Biochemist: The target is a DNA-binding response regulator from Comamonadaceae.

Target sequence: MTIRVFLVEDTHHLQNAIRDLLQSLGDFAVVSTARTEAEANLWLLDNPGGWDLAVIDLILEQGTGMGVIAKCRRSNDGGRVMIFSDYATPGIRRHCLGLGAHVTIAKTDVNVFMDYCAALAPAN

Starting minibinder sequence: SELDKAIKSFLRRLDKLIKKLEKEAKTGTEDEKKAVAGLRKYYEDAKANKKGLADLFKALEAVIRNLRAEEYDVEAFEALSELKGLVKKVEAQ

Structure prediction before any mutation:
Amino acid sequence: MTIRVFLVEDTHHLQNAIRDLLQSLGDFAVVSTARTEAEANLWLLDNPGGWDLAVIDLILEQGTGMGVIAKCRRSNDGGRVMIFSDYATPGIRRHCLGLGAHVTIAKTDVNVFMDYCAALAPAN
Amino acid sequence: SELDKAIKSFLRRLDKLIKKLEKEAKTGTEDEKKAVAGLRKYYEDAKANKKGLADLFKALEAVIRNLRAEEYDVEAFEALSELKGLVKKVEAQ
Repeated sequence: MTIRVFLVEDTHHLQNAIRDLLQSLGDFAVVSTARTEAEANLWLLDNPGGWDLAVIDLILEQGTGMGVIAKCRRSNDGGRVMIFSDYATPGIRRHCLGLGAHVTIAKTDVNVFMDYCAALAPAN
Repeated sequence: SELDKAIKSFLRRLDKLIKKLEKEAKTGTEDEKKAVAGLRKYYEDAKANKKGLADLFKALEAVIRNLRAEEYDVEAFEALSELKGLVKKVEAQ
């Protein structure tokens, strides 16, 4: 069983690094990516229920990841919304939680990212 | 040019945000005060010359990283994202 990941990140190199991290866990597939808030929101509207985990960077080349959180909840309320960002100050964490994010992880905390994702996978 | 107009519009709006941040920094940590003072400095430099936008981005980034735990500033965060886009457009020329 594969966890479907929607990845919102504007840097192609980082998209590939995150994809590689998820592949090393074995039960994940990135089903789509977006580089802007508008791209992300359009995909979420067009693909309701089409994802299980959203991994969202807050700073995008256009718009912010904050504007994506509510659309994630509308697209699939059963999905998990992770903010994965270098800008995860305590105030930003609280705001994102209020918008509907489940967790905020700093990009420097790769082990925390991997542990969180591994916990989502079904036990065999 | 359209890019020049976008930069001017952004800088006008950024001045209002900086004034807000300067008010908040009066009761802030020394790191927050230093970051906001730096932001004002790079803003004035950028207003004089659009080629300073990357340094302005770093200055605004420093403010966000130094906000106190009880603080939240979506407006600063949205400005950082818009500035990232402008920097990318300037560097593409």

Structural biologist: Every structure and binding effect discussed here is a computational prediction, not a measurement.

Biochemist: What is the expected affinity change when the starting binder receives p.Ala69Glu and p.Leu80Tyr?

Structural biologist: A predicted decrease. Initially, the binder's loop residue Ala69 rests against target Pro90, and Leu80 in helix 4 lies against target Ile59 and Tyr87. Tyrosine may be too bulky there, but the variant cannot be placed reliably, so the cause is uncertain. The start remains the best design so far.

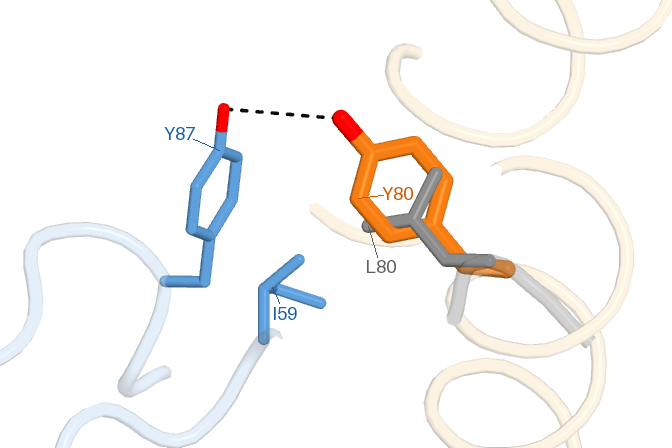
Binder substitution p.Leu80Tyr beside target Ile59 and Tyr87, with the old side chain gray, the new one orange and target residues blue. In every panel, a dashed line is a polar contact in that particular model; the text follows the consensus of the predictions, so the two can differ.

Biochemist: Is the variant with p.Glu61Val and p.Gly85Lys predicted to be the better binder?

Structural biologist: No, it is predicted to be worse. Binder Glu61, in helix 3, leans on target Tyr87 and hydrogen-bonds to it, while Gly85 in helix 4 only grazes the target's own Glu61. Valine's side chain cannot make that hydrogen bond, which may matter, though there is no dependable model of this complex.

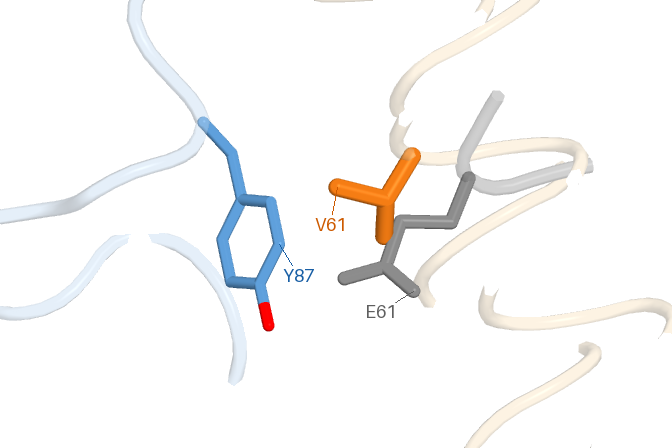
Binder substitution p.Glu61Val beside target Tyr87.

Biochemist: How does the variant with p.Ala69Glu and p.Glu71Gln compare with the best design so far?

Structural biologist: It matches it closely in predicted affinity, so neither substitution is kept. Binder Glu69 still meets target Pro90 and adds a salt bridge and a backbone hydrogen bond to target Arg94. Binder position 71, in helix 4, just brushes target Gly91 either way. Perhaps the new salt bridge barely repays the cost of shedding water.

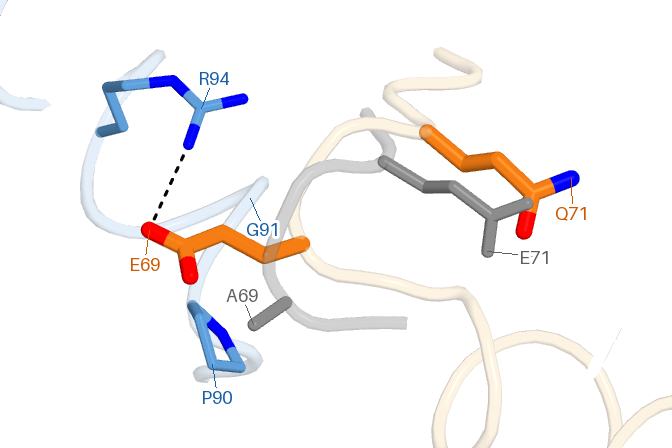
Binder substitutions p.Ala69Glu and p.Glu71Gln near target Pro90, Gly91 and Arg94.

Biochemist: What's the likely effect of p.Tyr72Gln with p.Lys84Arg, both in helix 4?

Structural biologist: Likely no real change in binding, so the start stays. Binder Arg84 preserves lysine's salt bridge to target Asp10 and its contact with Ile59. Binder Gln72 gives up tyrosine's packing against target Gly91 and His95 and its hydrogen bond to His95. Elsewhere, binder Arg65 and Ser81 lose contacts, while binder Glu70 gains a possibly compensating salt bridge to target Arg94.

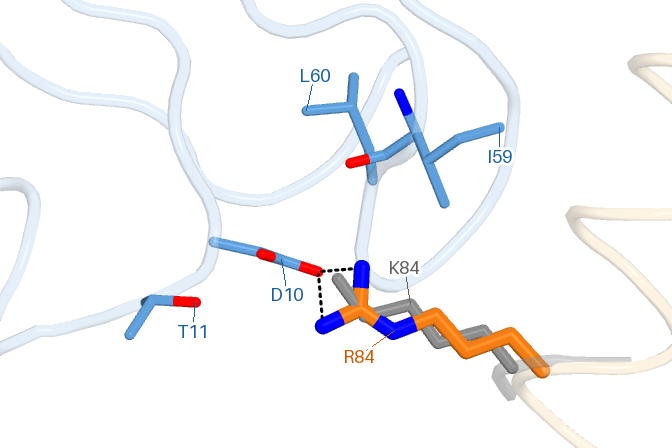
Binder substitution p.Lys84Arg near target Asp10 and Ile59.

Biochemist: In the model, do p.Glu61Ser, p.Val74Glu and p.Leu80Met tighten or loosen the complex?

Structural biologist: They tighten the modelled complex, and all three are carried forward. Binder Ser61 retains the hydrogen bond and packing with target Tyr87, and Met80, like leucine, covers target Ile59 and Tyr87. In helix 4, Glu74 loses valine's faint contact with target Met66 and His95. Binder Lys84 gains a hydrogen bond to the target's Ile59 backbone, while binder Arg65 loses its bond to the target's Asp86 backbone. These small shifts neither explain the gain clearly nor single out a substitution.

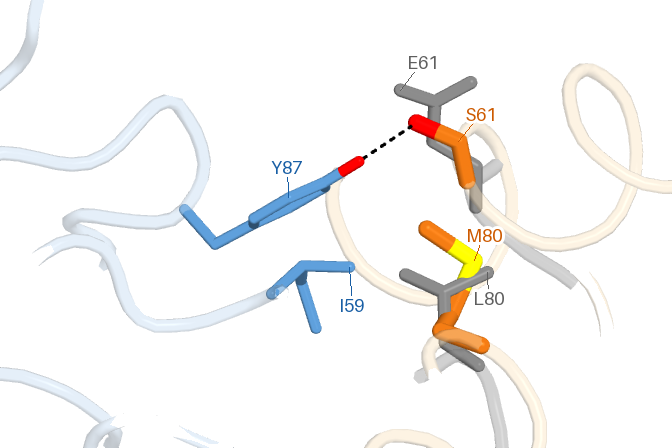
Binder substitutions p.Leu80Met and p.Glu61Ser beside target Ile59 and Tyr87.

Biochemist: From that design, what affinity change is expected for p.Glu71Asp with p.Tyr72His?

Structural biologist: A large predicted decrease. In the best design so far, binder Glu71 skims target Thr89, Gly91 and Ile92, and binder Tyr72 sits against target Met66 and His95. Neither smaller replacement holds a lasting contact, and hydrogen bonds to the target backbone at Gly91 and Ile59 disappear. New packing by binder Asp73 and Glu74 apparently cannot compensate.

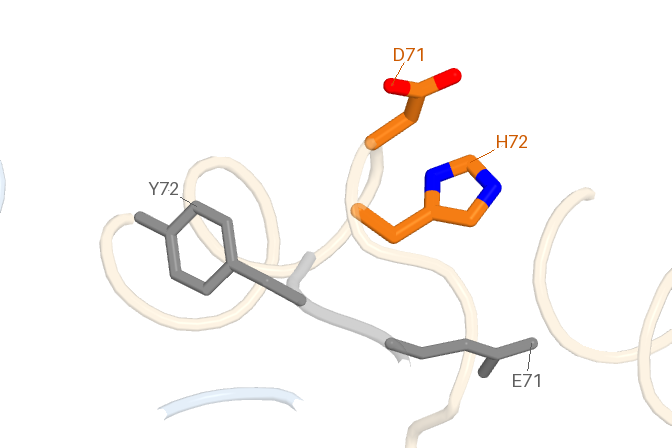
Binder substitutions p.Tyr72His and p.Glu71Asp, with the old binder overlaid on the new pose.

Biochemist: Is the variant with p.Phe77Trp and p.Met80Arg predicted to bind better?

Structural biologist: No, it is predicted to be far worse, with no trustworthy placement on the target. Binder Phe77, in helix 4, nestles among target Leu58, Ile59, Tyr87 and Ile92, with binder Met80 alongside. A larger ring could crowd this hydrophobic patch, and burying arginine's charge could be costly.

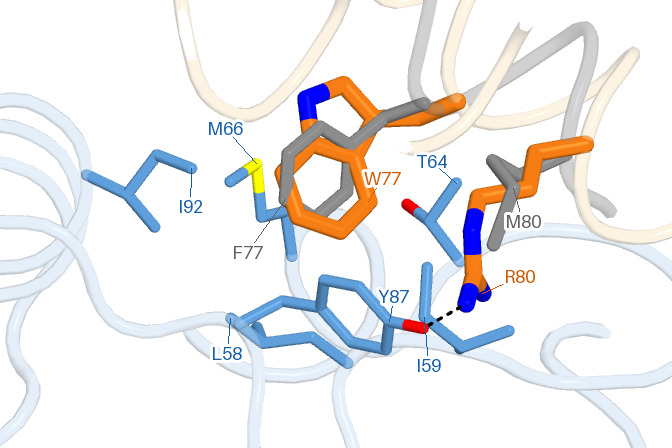
Binder substitutions p.Phe77Trp and p.Met80Arg among target Leu58, Ile59, Tyr87 and Ile92.

Biochemist: How does the step with p.Ile64Met and p.Met80Leu compare with the best design so far?

Structural biologist: Predicted affinity is about the same, and the pair is not kept. Binder position 64, in helix 3, still touches target Tyr87, and position 80 still meets target Ile59 and Tyr87. Both sites seem to accept similarly sized hydrophobic side chains.

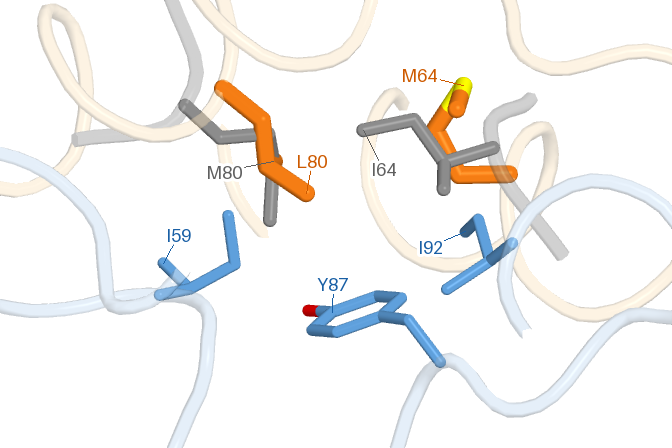
Binder substitutions p.Met80Leu and p.Ile64Met near target Ile59, Tyr87 and Ile92.

Biochemist: What's the likely effect of p.Lys5Glu, p.Arg65Tyr and p.Met80Leu?

Structural biologist: Likely a loss in binding. In helix 3, binder Arg65 forms a salt bridge with target Asp86 and lies against Tyr87. Tyrosine contacts target Tyr87 and Thr89 but loses the charge pairing, a plausible cause. Binder position 5, in helix 1, makes no lasting contact either way, Leu80 keeps methionine's partners, and binder Phe77 additionally reaches target Thr64.

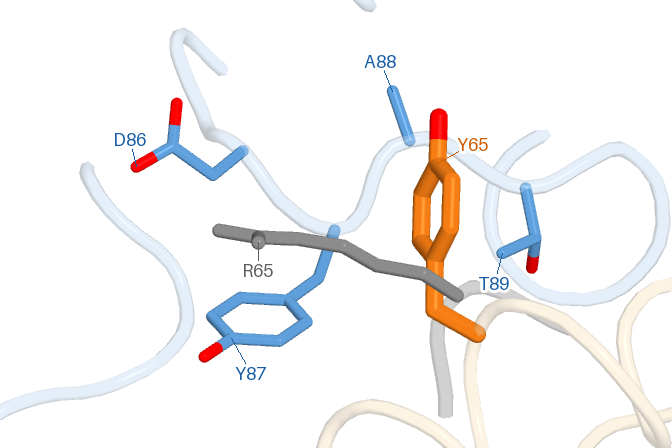
Binder substitution p.Arg65Tyr near target Asp86, Tyr87 and Thr89.

Biochemist: Do p.Ser61Thr, p.Glu70Pro and p.Tyr72Phe tighten or loosen the modelled complex?

Structural biologist: They loosen it greatly in the model. Binder Thr61 touches target Tyr87 without serine's hydrogen bond. Binder Pro70 keeps the backbone hydrogen bond to target Arg94, and Phe72 keeps target Met66 and His95 while adding Ile92. The missing bond, or proline straining helix 4, might contribute, but the contacts hardly explain so large a drop.

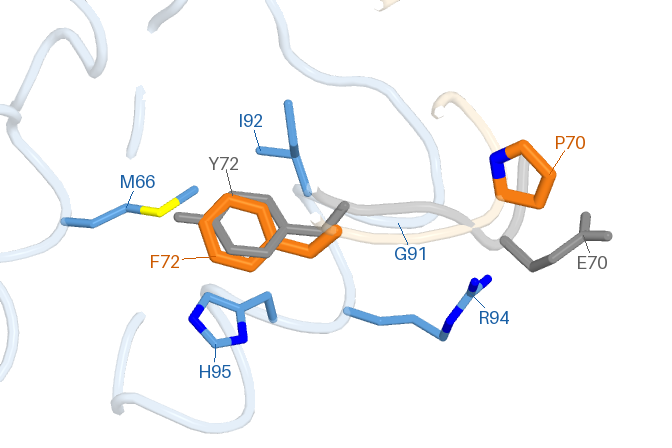
Binder substitutions p.Tyr72Phe and p.Glu70Pro near target Met66, Ile92, Arg94 and His95.

Biochemist: What is the expected affinity change for p.Ser61Tyr, p.Glu70Trp and p.Tyr72Leu?

Structural biologist: A large decrease is expected. The replaced residues engage target Tyr87, Arg94, Met66 and His95, and the variant's position is too uncertain to assign new contacts. Tyrosine may not fit where the small serine sits, though any of the three could be responsible.

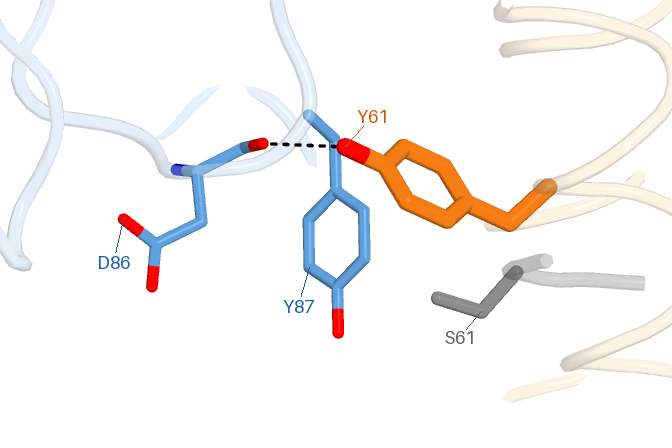
Binder substitution p.Ser61Tyr beside target Asp86 and Tyr87.

Biochemist: Is the variant with p.Ala69Ile and p.Tyr72Asp predicted to be the better binder?

Structural biologist: No, predicted worse. Binder Ala69 touches target Pro90 and shares a backbone-to-backbone hydrogen bond with Gly91, while binder Tyr72 covers target Met66 and His95. Both replacements lose their hold, suggesting that this stretch shifts. Binder Glu74 picks up target Met66 and His95, and binder Arg65 bonds to the target's Asp86 backbone, apparently without making up the difference.

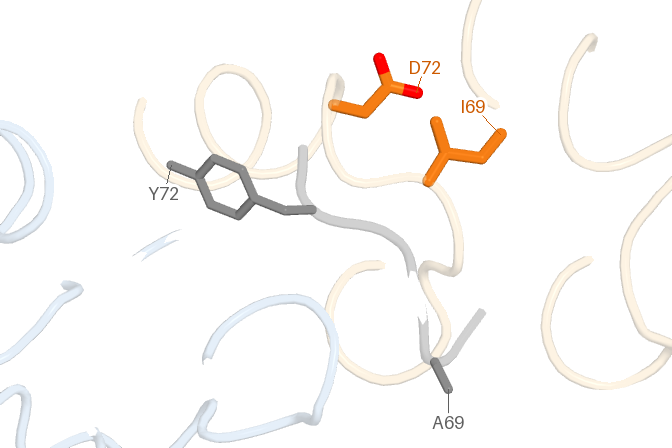
Binder substitutions p.Ala69Ile and p.Tyr72Asp, with the old binder overlaid on the new pose.

Biochemist: How does p.Arg65Phe with p.Met80Leu compare with the best design so far?

Structural biologist: It falls short in predicted affinity. Like tyrosine, binder Phe65 lies against target Tyr87 and Thr89 but cannot form the salt bridge to Asp86. Binder Leu80 keeps the same partners, and Phe77 again reaches target Thr64. Since leucine is tolerated alongside p.Ile64Met, losing arginine is the likelier cause.

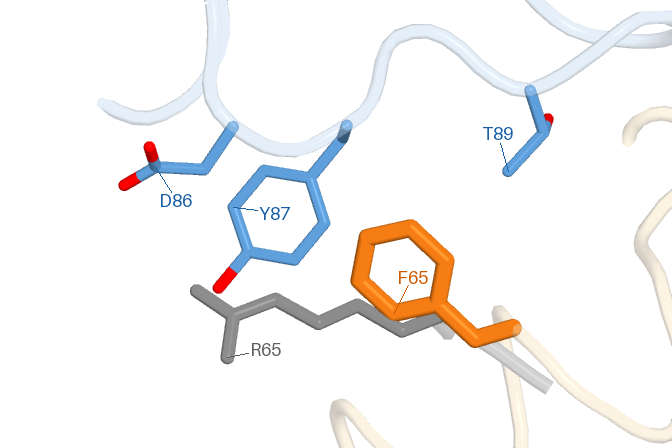
Binder substitution p.Arg65Phe near target Asp86, Tyr87 and Thr89.

Biochemist: What's the likely effect of p.Glu70Lys, p.Tyr72Arg and p.Lys84Val?

Structural biologist: Likely a large loss in binding. Binder Lys84 pairs with target Asp10, hydrogen-bonds to the Ile59 backbone and touches target Glu61, and valine lacks both its reach and its charge. The new positive charges at binder positions 70 and 72 might also repel target Arg94. Without a credible bound structure, both ideas are tentative.

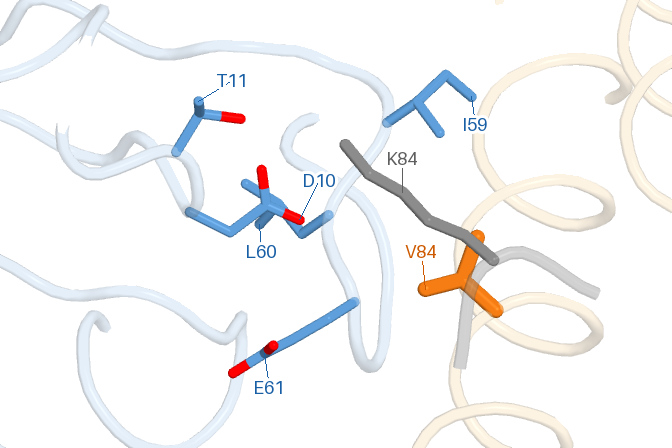
Binder substitution p.Lys84Val, overlaid on the earlier design's pose, near target Asp10, Ile59 and Glu61.

Biochemist: In the model, do p.Ser61Leu, p.Tyr72Ser and p.Lys84Pro tighten or loosen the complex?

Structural biologist: They loosen the modelled complex severely, leaving its arrangement unresolved. Leucine lacks the hydroxyl that bonds to target Tyr87, serine offers little surface to target Met66 and His95, and proline cannot pair with target Asp10 and may kink helix 4. Their separate costs are unknown.

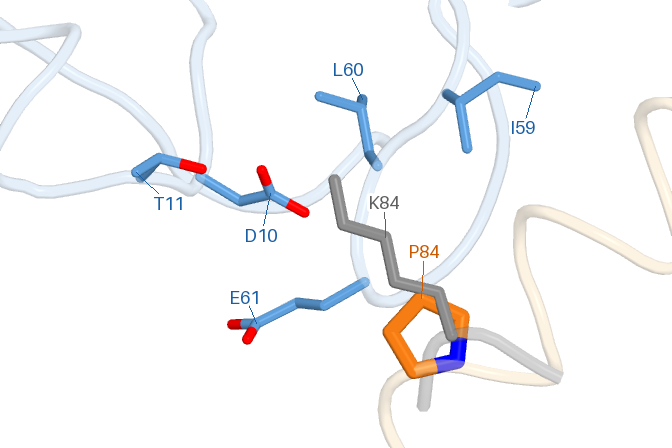
Binder substitution p.Lys84Pro, overlaid on the earlier design's pose, near target Asp10, Ile59 and Glu61.

Biochemist: What affinity change is expected for p.Phe57Leu with p.Phe77Thr?

Structural biologist: A large predicted decrease. In helix 3, binder Leu57 loses phenylalanine's contact with target Ile59. Binder Thr77 touches target Ile59, Thr64 and Met66 but no longer Leu58, Tyr87 or Ile92. Binder Ala69 and Tyr72 also lose contacts as Glu70, Asp73 and Glu74 gain others. The smaller side chains probably leave the hydrophobic patch underfilled.

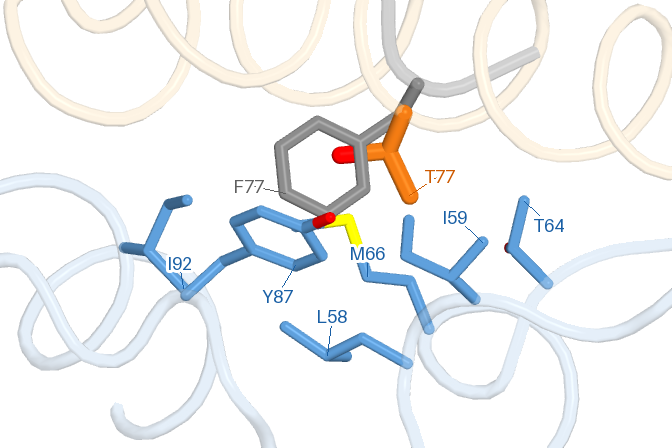
Binder substitution p.Phe77Thr among target Leu58, Ile59, Thr64, Met66, Tyr87 and Ile92.

Biochemist: Is the variant with p.Ile64Lys and p.Ser81Gln predicted to bind better?

Structural biologist: No, predicted far worse. Binder Ser81, in helix 4, hydrogen-bonds to the target backbone at Leu60 and Gly63, where glutamine may be too long. Lysine also puts a charge where binder Ile64 meets target Tyr87. No convincing complex emerges to distinguish these explanations.

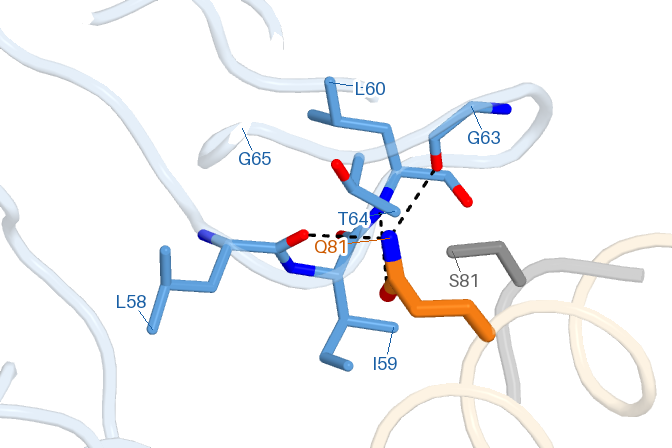
Binder substitution p.Ser81Gln near target Ile59, Leu60, Gly63 and Thr64.

Biochemist: How does p.Asp73Tyr with p.Met80Leu compare with the best design so far?

Structural biologist: It outperforms it in predicted affinity, and both substitutions are carried forward. Binder Asp73, in helix 4, has no stable partner, whereas Tyr73 spreads across target Met66, Gly91, Ile92 and His95. Binder Tyr72 releases target Met66 and His95, and Ala69 loses its bond to target Gly91, while binder Glu70 and Arg65 gain hydrogen bonds to target His95 and the Asp86 backbone, respectively. Binder Leu80 keeps methionine's partners and appears in earlier steps without a gain, so the ring covering this largely nonpolar surface is the probable cause, though it is not tested alone.

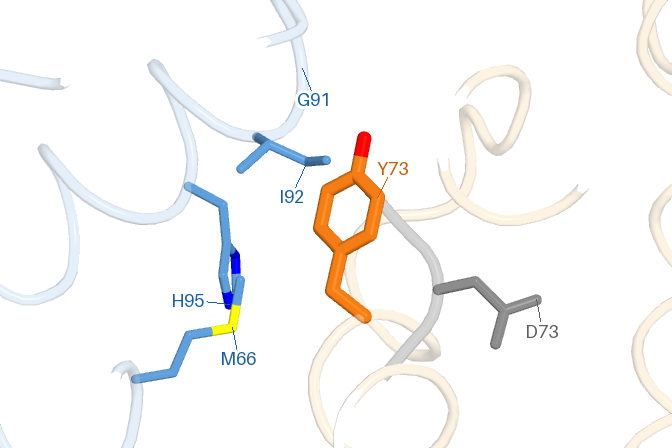
Binder substitution p.Asp73Tyr beside target Met66, Gly91, Ile92 and His95.

Biochemist: What's the likely effect of p.Glu70Phe with p.Glu78Phe?

Structural biologist: Likely a large loss in binding. Binder Glu70 rests against target His95 and hydrogen-bonds to it, while Phe70 scarcely reaches it. Further along helix 4, Phe78 keeps glutamate's contact with target Thr64 and adds Gly63. Losing the grip on target His95 may contribute, but the two substitutions cannot be separated.

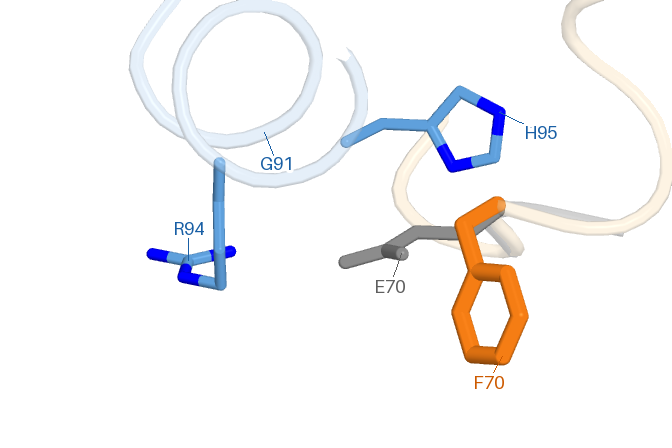
Binder substitution p.Glu70Phe near target Gly91, Arg94 and His95.

Biochemist: Which design ranks highest overall?

Structural biologist: The one carrying p.Glu61Ser, p.Asp73Tyr and p.Val74Glu, with position 80 back at leucine. It is predicted to bind far better than the start, and its interface is modelled with confidence.

Final sequence: SELDKAIKSFLRRLDKLIKKLEKEAKTGTEDEKKAVAGLRKYYEDAKANKKGLADLFKALSAVIRNLRAEEYYEEAFEALSELKGLVKKVEAQ

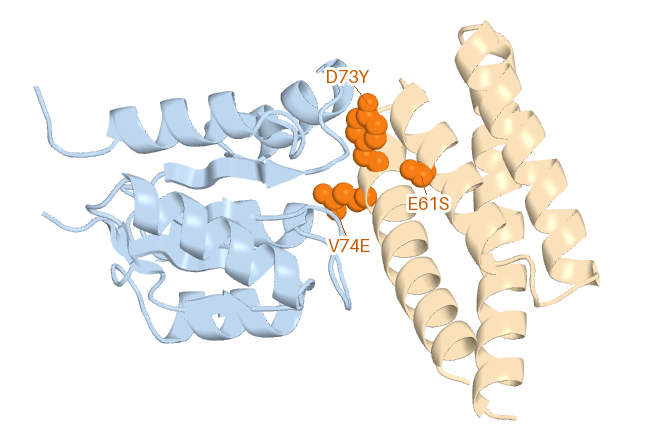
The whole final complex, with the target pale blue, the binder pale orange and side chains that differ from the start as orange spheres.

Biochemist: What does this target want from a binder?

Structural biologist: The predictions favor a hydrophobic center, with binder Phe77 among target Leu58, Ile59, Met66, Tyr87 and Ile92, supported by leucine or methionine at binder position 80 and isoleucine or methionine at 64. Binder Tyr73 extends that surface toward target Gly91 and His95.

Around it, they favor well-matched polar groups on the binder: Ser61 for target Tyr87, Arg65 for target Asp86, Glu70 for target His95, a small Ser81 for the target backbone at Leu60 and Gly63, and lysine or arginine at 84 for target Asp10.

They disfavor binders that resize Phe77, put charge at 64 or 80, place an aromatic ring at 65, 70 or 80, lose the hydrogen bond at 61 or the charge at 84, or bring proline into helix 4. Most variants replacing binder Tyr72 also rank lower, although the glutamine variant holds level. Because every step combines substitutions, these preferences for individual positions remain inferences.